# Editing a minibinder against an Hpt domain-containing protein

Our target was an Hpt domain-containing protein from Xanthomonadales.

Target sequence: MNGVDSRLAELGARYQASLPIKRASVELAWQSLRAEASDPVRLESLQRVVHRIAGSAASYGYEEIGALASQVDEGLEALRHLDVARRNVASIDATLSALAPLFERLIDALARGCGPSPPIKRTH

Starting binder: NNMIPEERQEQADEIRDEEVSIVSLYKRDGYLDEDGLDRLAKLVQAAADLGDFELARILKEFLDEARQ

A model of the two together, with the target as the first chain:
């Protein structure tokens, strides 16, 4: 393993160590949004956390986490485009309820700290 | 160290985004060109300015090794 590969492994290890914090952030932001589903600030906060995971996880070998985060991100983006959200709380609630199984899978994947990636970059 | 927590988090997020971008370029190309090396050098300083000295060390060693 050359020196750059060793440095990339160190960055990957830092990413792996961040997964419990990312899981907690997603859980908190999700619970916060479900408590006030029409709040655009809470939606933005949740989407920001999820979007960053979607943009980063695959680079460090966490393909399942990345794929789930991307699906959640797309669902949140679709919710933002409704913009009728302020006028139609029932539609917002229905959309969030439809996303809940994906959120549960994402949170579970973050808790496991694993994906379909090569074993070398996984917890051993 | 006079940053409010939100500003500090934004800078940390920007550093992580840039790290991911540089790592992706290196994994794609097998090297960093002069622009990529310059971006990595600026990222080392940004990590140090944030006080993340472990990250700054890792990125500096990455930079030094990528220049070889």
């Amino acid at each position: 393993m050359n020196g750059v590969d060793s440095r990339l492994a160190e960055l990957g290890a830092r990413y792996q160590a961040s997964l419990p914090i990312k899981r907690a952030s997603v859980e908190l932001a999700w619970q916060s949004l479900r408590a006030e589903a029409s709040d655009p600030v809470r939606l933005e906060s949740l989407q920001r956390v999820v979007h960053r995971i979607a943009g980063s996880a695959a680079s460090y070998g966490y393909e399942e986490i990345g794929a789930l985060a991307s699906q959640v991100d797309e669902g949140l983006e679709a919710l933002r485009h409704l913009d009728v959200a302020r006028r139609n709380v029932a539609s917002i609630d229905a959309t969030l309820s439809a996303l809940a199984p994906l959120f549960e899978r994402l949170i579970d994947a973050l808790a496991r700290g694993c994906g379909p990636s090569p074993p070398i970059k996984r917890t051993h | 160290n006079n940053m409010i927590p939100e500003e500090r988090q934004e800078q940390a997020d920007e550093i992580r985004d840039e790290e991911v971008s540089i790592v992706s370029l290196y994994k794609r190309d097998g090297y960093l060109d002069e622009d990529g090396l310059d971006r990595l050098a600026k990222l080392v300083q940004a990590a140090a300015d944030l006080g993340d000295f472990e990250l700054a060390r890792i990125l500096k060693e990455f930079l030094d090794e990528a220049r070889q």

Every structure and every verdict on binding here came from prediction, and none was measured.

## The two binding helices

We began with Leu55Met/Arg57Tyr, which yielded a binder predicted to grip the target far less firmly than the running best, then the starting design. Both positions sat on the binder's third helix. Met55 rested against the target's Arg14 as leucine had, while Tyr57 gave up a salt bridge to the target's Glu10. Those changes hardly explained so large a drop.

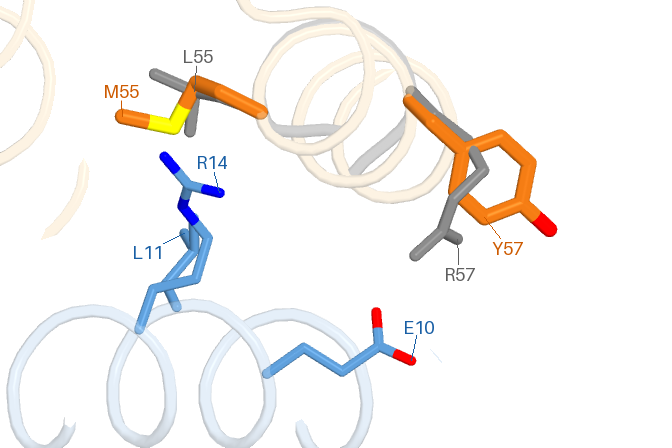
Leu55Met/Arg57Tyr beside the target's Glu10, Leu11 and Arg14, with old side chains gray, new ones orange and target residues blue. In every panel, a dashed line is a polar contact in that particular model; some don't hold up in repeat predictions, and the text doesn't count them.

The Glu19Trp/Val23Ile mutant, on the first helix, was expected to bind much less avidly than the running best. Glu19 had touched the target's Leu11 and hydrogen-bonded to its Tyr60, and Val23 had met its Leu8. The mutant could not be placed reliably, perhaps because the larger side chains crowded this patch.

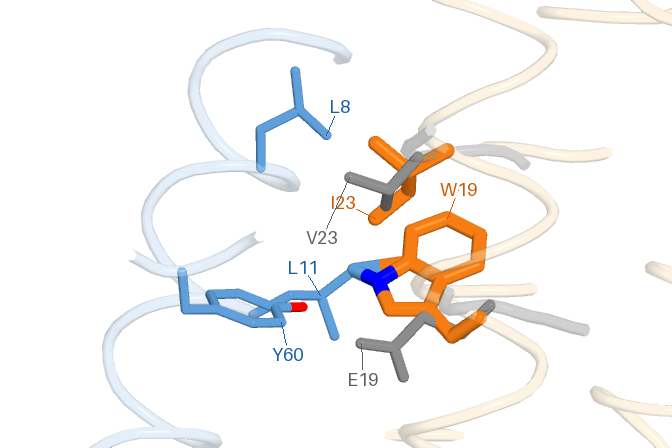
Glu19Trp/Val23Ile near the target's Leu8, Leu11 and Tyr60.

Once Asp13Pro/Ala66Arg was in the sequence, predicted affinity was lower. Arg66 made closer contact with the target's Val4, but Pro13, though still against the target's Arg52, lost aspartate's salt bridge to it. Proline may also have strained the first helix.

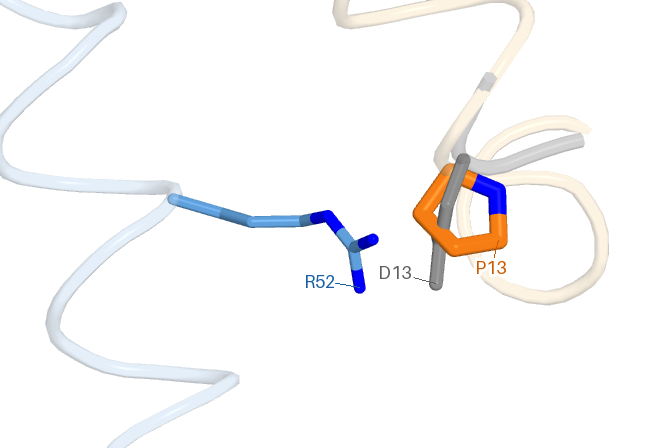
Asp13Pro beside the target's Arg52.

With Glu61Lys/Glu65Lys included, the binder was predicted to underperform the running best badly. Both third-helix glutamates had formed salt bridges with the target's Arg7. These vanished, as did the binder's Arg57 bridge to the target's Glu10. Facing an arginine with lysines probably turned attraction into repulsion.

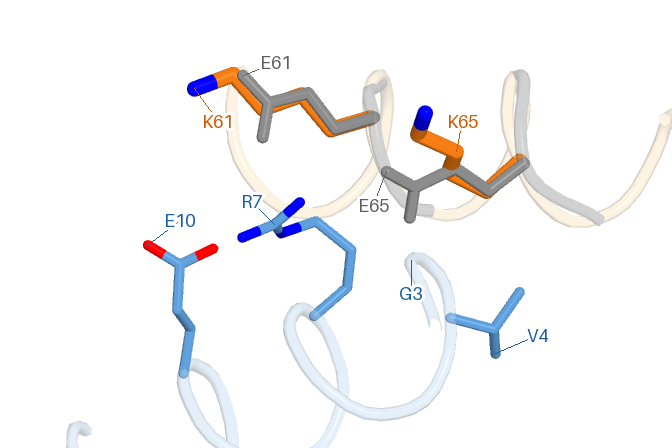
Glu61Lys/Glu65Lys near the target's Gly3, Val4, Arg7 and Glu10.

Taking on Glu19Tyr/Val23Glu/Arg57Ile brought a large loss of computed binding, and no dependable pose emerged. A charge where valine had met the target's Leu8 was one plausible cause, and a ring replacing Glu19 another.

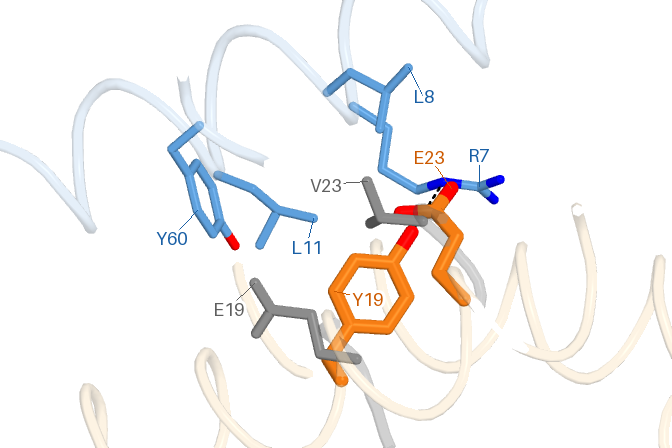
Glu19Tyr/Val23Glu near the target's Arg7, Leu8, Leu11 and Tyr60.

As a variant of the running best, Glu54Asp/Glu65Ala was predicted to be about equally effective. Asp54 kept the salt bridge to the target's Arg14. Ala65 lay against the target's Gly3 and Val4, without glutamate's bridge to Arg7 or hydrogen bond to the Val4 backbone. Those links seemed dispensable while the binder's Glu61 remained. We kept the starting design.

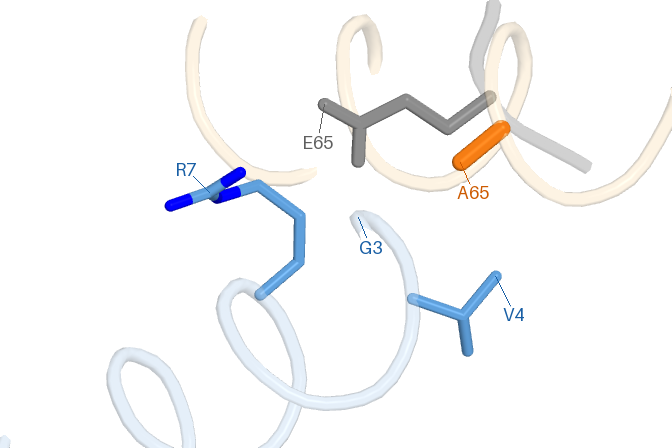
Glu65Ala beside the target's Gly3, Val4 and Arg7.

## Around the target's Leu11

Glu54Ile/Leu59Lys/Glu61Asp gave a binder modelled as gripping far less firmly, with its position uncertain. The edits removed an acid facing the target's Arg14, shortened one facing its Arg7, and put a charge where leucine had covered its Leu11. Any of these could have contributed.

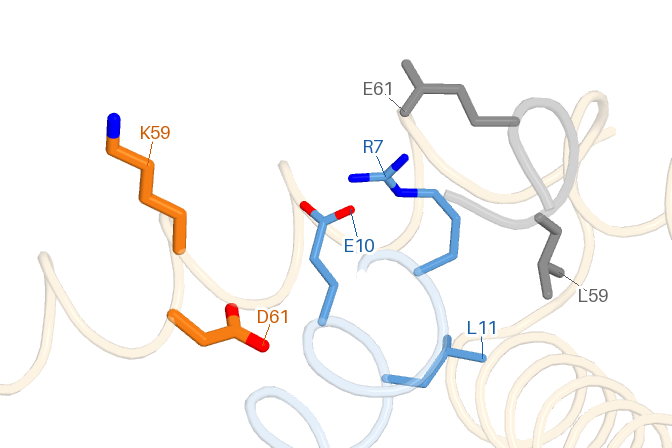
Leu59Lys/Glu61Asp laid onto the earlier pose, near the target's Arg7, Glu10 and Leu11.

The Val20Asp/Arg57Pro/Ile58Glu mutant was expected to bind much less avidly and also lacked a trustworthy pose. Val20 had nestled against the target's Ser56 and Tyr60, and Ile58 among its Arg7, Glu10, Leu11 and Arg14. Burying acids there would likely be costly, as would proline within the third helix.

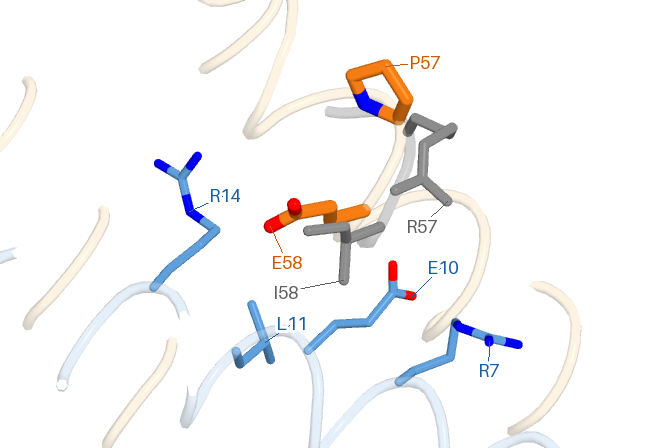
Arg57Pro/Ile58Glu laid onto the earlier pose, near the target's Arg7, Glu10, Leu11 and Arg14.

Once Val20Thr/Val23Leu/Glu54Leu was present, computed affinity fell. Thr20 lost touch with the target's Tyr60, Leu23 moved from the target's Leu8 to its Leu11 and Tyr60, and Leu54 could not bridge to its Arg14. The binder's Glu19 and Lys27 also lost contacts, suggesting a disturbed fit along the first helix.

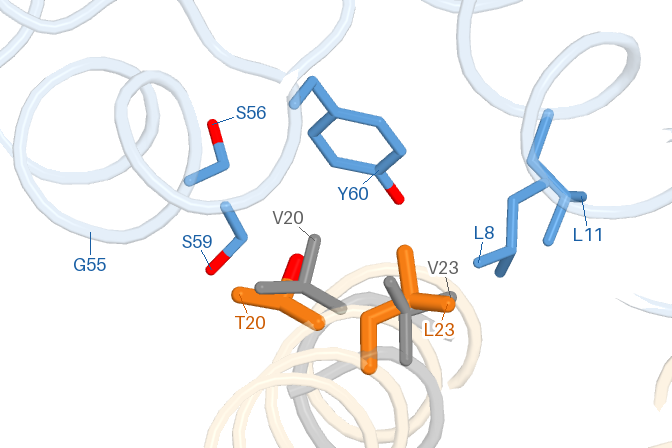
Val20Thr/Val23Leu near the target's Leu8, Leu11, Ser56, Ser59 and Tyr60.

## The first helix and the target's Arg52

With Asp13Trp/Asp17Tyr/Leu59Val, the binder was predicted to fall far short of the running best, and its placement was unreliable. Aromatic rings replaced both aspartates that had paired with the target's Arg52, and valine shortened the side chain reaching its Leu11. Lost charge pairing was a reasonable suspect.

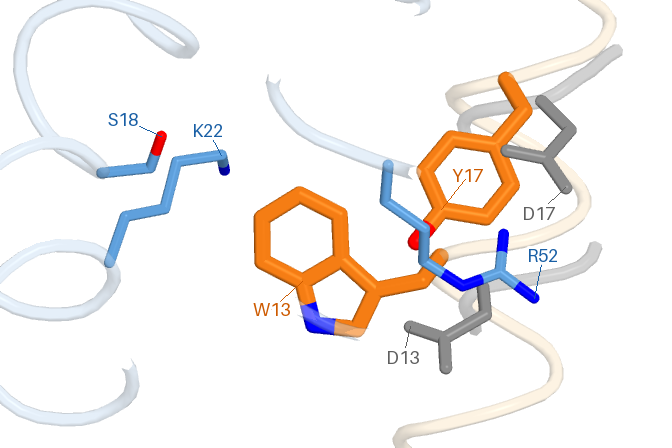
Asp13Trp/Asp17Tyr laid onto the earlier pose, near the target's Ser18, Lys22 and Arg52.

When the binder took on Arg16Glu/Ser24Arg, the result was an improvement in predicted binding. Arg16 had made no lasting contact, whereas Glu16 formed a salt bridge with the target's Lys22, an acid plausibly suiting this basic patch. Arg24 traded serine's hydrogen bond to the target's Ser59 for one to its Gly55 backbone, and the binder's Val23 gained contact with the target's Tyr60. Neither edit was tested alone, and we carried both forward as the running best.

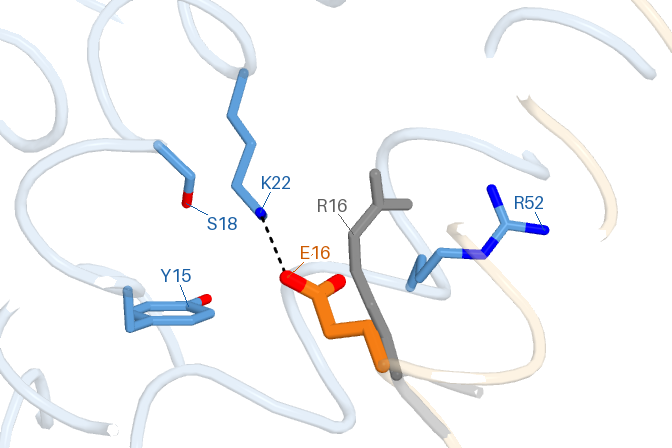
Arg16Glu near the target's Tyr15, Ser18, Lys22 and Arg52.

As a variant of this new running best, Glu19Tyr/Tyr26Phe was a far weaker binder in the prediction. Phe26 preserved the contacts with the target's Val4 and Leu8. Tyr19 still touched the target's Leu11 but lost the hydrogen bond to its Tyr60, making position 19 the likelier cause.

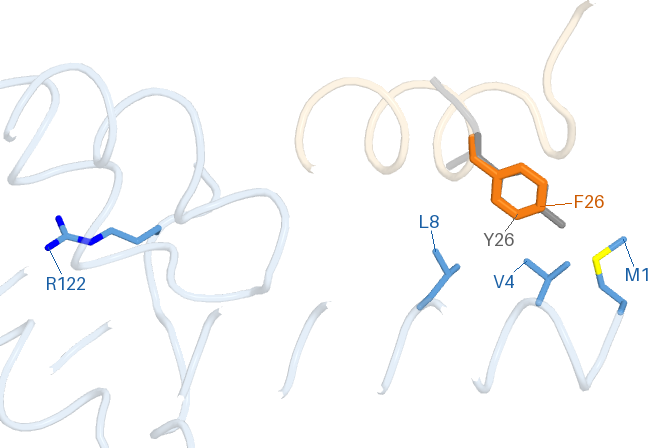
Tyr26Phe near the target's Met1, Val4, Leu8 and Arg122.

Tyr26Glu/Arg57Lys/Glu65Asp yielded a binder expected to grip about as firmly as the running best. Glu26 exchanged contact with the target's Leu8 for a salt bridge to its Arg122, and Asp65 still paired with its Arg7. Lys57 dropped the bridge to the target's Glu10, which therefore looked inessential. We did not keep these edits.

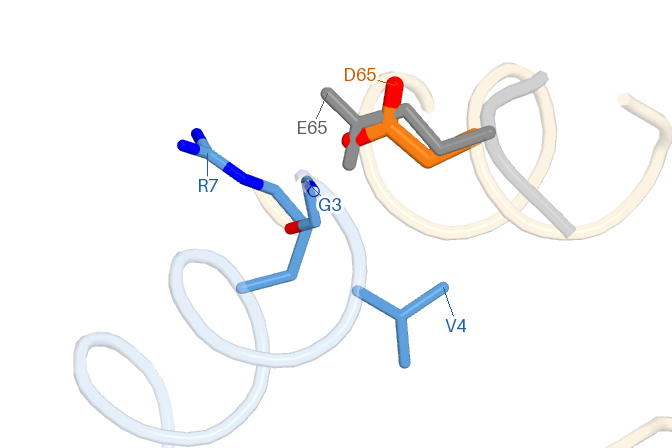
Glu65Asp beside the target's Gly3, Val4 and Arg7.

The Asp13Glu/Glu19Ser/Val23Leu mutant was predicted to bind far less avidly. Glu13 bridged to the target's Lys22 and Arg52, but Ser19 only grazed its Leu11 and lost the bond to its Tyr60. The whole binder shifted, bringing Leu23 against the target's Val4, Arg7 and Leu8. Positions 19 and 23 may have helped set the helix's register.

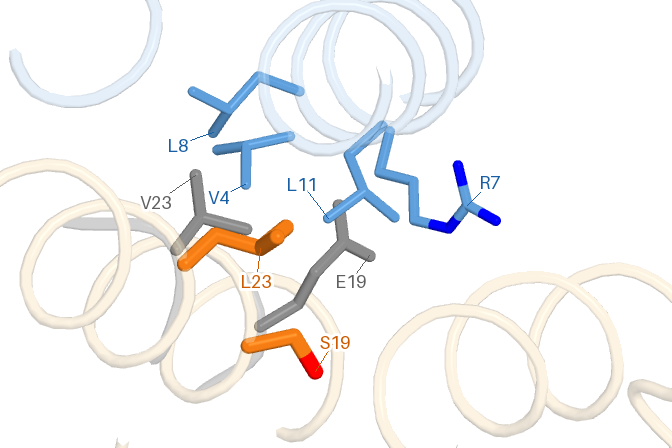
Glu19Ser/Val23Leu near the target's Val4, Arg7, Leu8 and Leu11, with the old binder laid onto the new pose.

## From the target's Arg7 to its Ser59

Once Glu16Asp/Ile58Met was introduced, modelled affinity was lower. Asp16, apparently too short, no longer reached the target's Lys22. Met58 shifted its packing from the target's Arg7 toward Arg14, and the binder's Glu54 lost its bridge to that arginine.

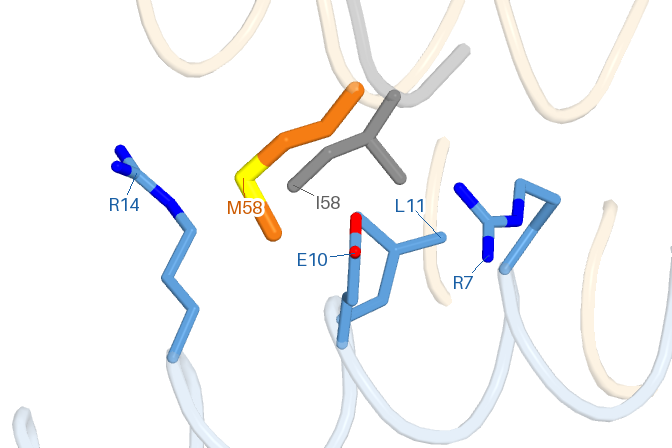
Ile58Met among the target's Arg7, Glu10, Leu11 and Arg14.

With Asp13Glu/Asp35Glu/Asp49Glu included, the binder was predicted to track the running best closely. Glu13 stayed against the target's Arg52, with a backbone hydrogen bond replacing the salt bridge. The other edits lay on the second helix, without steady target contact. The running best stood.

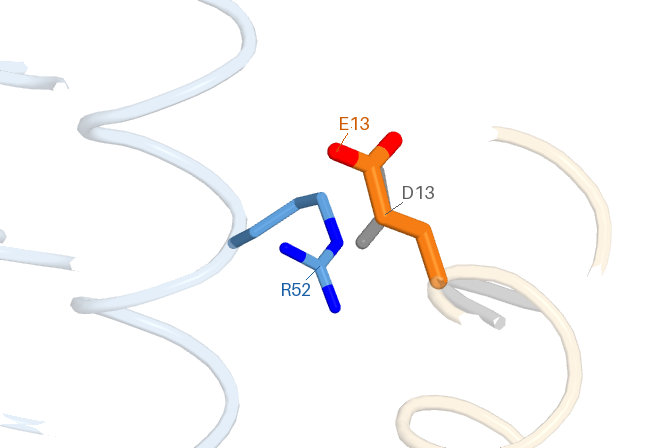
Asp13Glu beside the target's Arg52.

Adopting Glu19Gln/Lys27Gln meant a loss of predicted binding. Gln19 kept glutamate's contacts, and Gln27 kept the hydrogen bond to the target's Ser59 backbone but no longer leaned on its Leu8. That lost packing, or the missing charge at position 19, could have mattered.

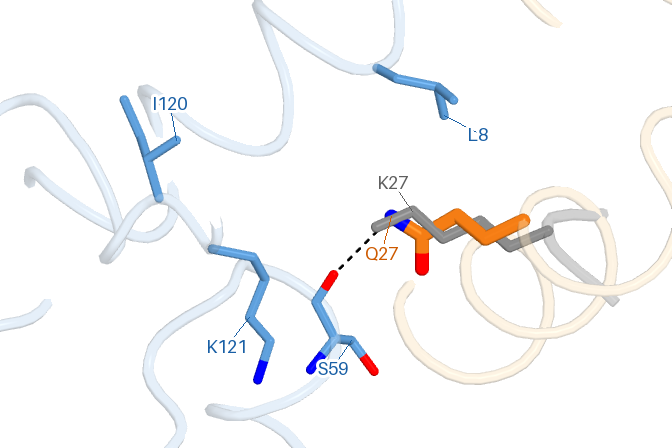
Lys27Gln near the target's Leu8, Ser59, Ile120 and Lys121.

As a variant of the running best, Lys27Leu/Ile58Trp was computed to be a much weaker binder. Leu27 left the target's Leu8 and Ser59 for its Ile120 and Arg122. Trp58 met the target's Arg14 instead of Arg7, and the binder's Glu54 and Arg57 lost their salt bridges, perhaps displaced by the bulky ring.

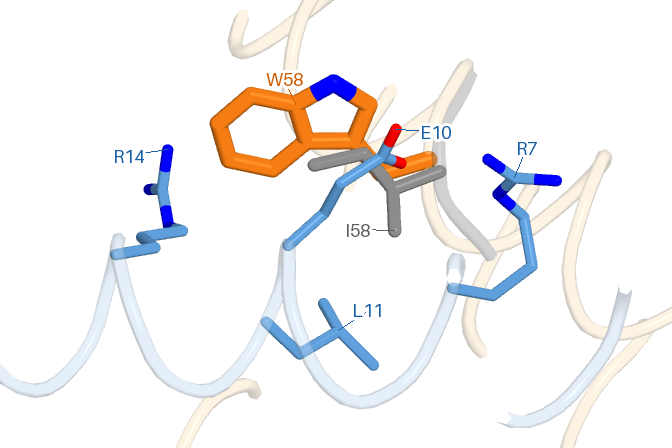
Ile58Trp among the target's Arg7, Glu10, Leu11 and Arg14.

Asp13Glu/Val20Ala/Ala41Glu yielded a binder predicted to grip more firmly than the running best. Glu13 behaved as in the round with Asp35Glu/Asp49Glu, and Glu41, on the second helix, made no steady target contact. Ala20 kept valine's contact with the target's Ser56, added its Tyr60, and formed a backbone hydrogen bond with its Ser59, which the binder's Val23 and Arg24 now also reached. The smaller side chain may have let the helix settle closer, though it was never tested alone. We kept all three edits.

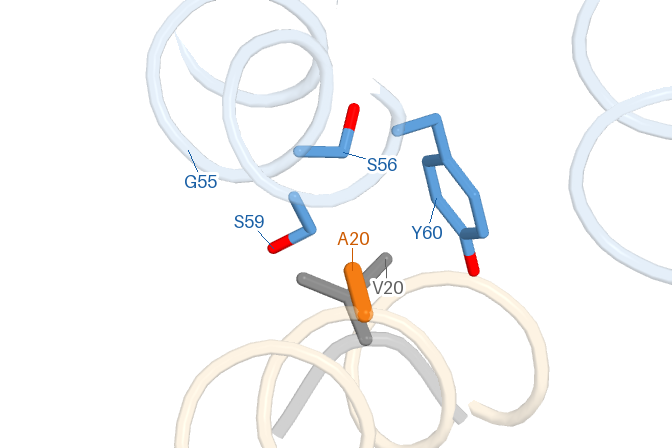
Val20Ala near the target's Gly55, Ser56, Ser59 and Tyr60.

## What this target wants

That round gave the overall best, Asp13Glu/Arg16Glu/Val20Ala/Ser24Arg/Ala41Glu relative to the start. It was predicted to bind far better than the starting design, through a confidently modelled interface.

Final binder: NNMIPEERQEQAEEIEDEEASIVRLYKRDGYLDEDGLDRLEKLVQAAADLGDFELARILKEFLDEARQ

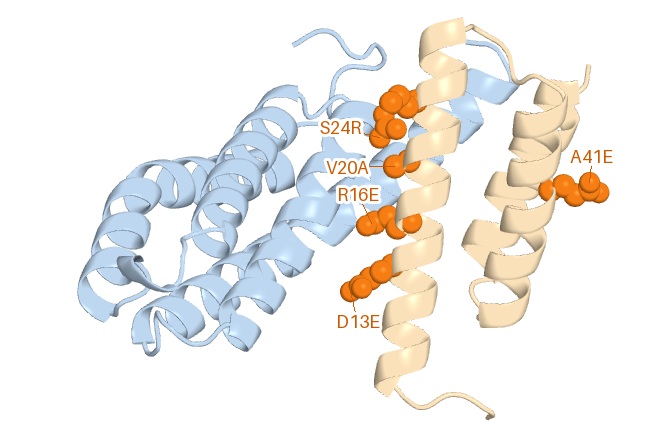
The final complex, with the target pale blue, the binder pale orange and side chains that differ from the start as orange spheres.

Edits always came in groups, so lessons about single positions remained inferences. The predictions favored acids facing the target's basic residues: binder positions 13, 16 and 17 near Arg52, with glutamate at 16 also reaching Lys22, positions 52 and 54 at Arg14, and 61 at Arg7. Position 65 tolerated aspartate or alanine.

Between these charges, they favored a snug nonpolar fit, with the binder's Val23, Ile58, Leu59 and Phe62 over the target's Leu8 and Leu11, and a small residue at 20 against its Ser56 and Tyr60. The binder's Glu19, Arg24 and Lys27 supplied hydrogen bonds to the target's Tyr60, Gly55 and Ser59. Every variant that replaced Glu19, Val23, Lys27 or Ile58 was predicted to bind worse.

The predictions argued against designs with extra bulk at 19, 23 or 58, charges in the nonpolar contacts at 20, 23, 58 or 59, prolines in the binding helices, or lysines facing the target's Arg7.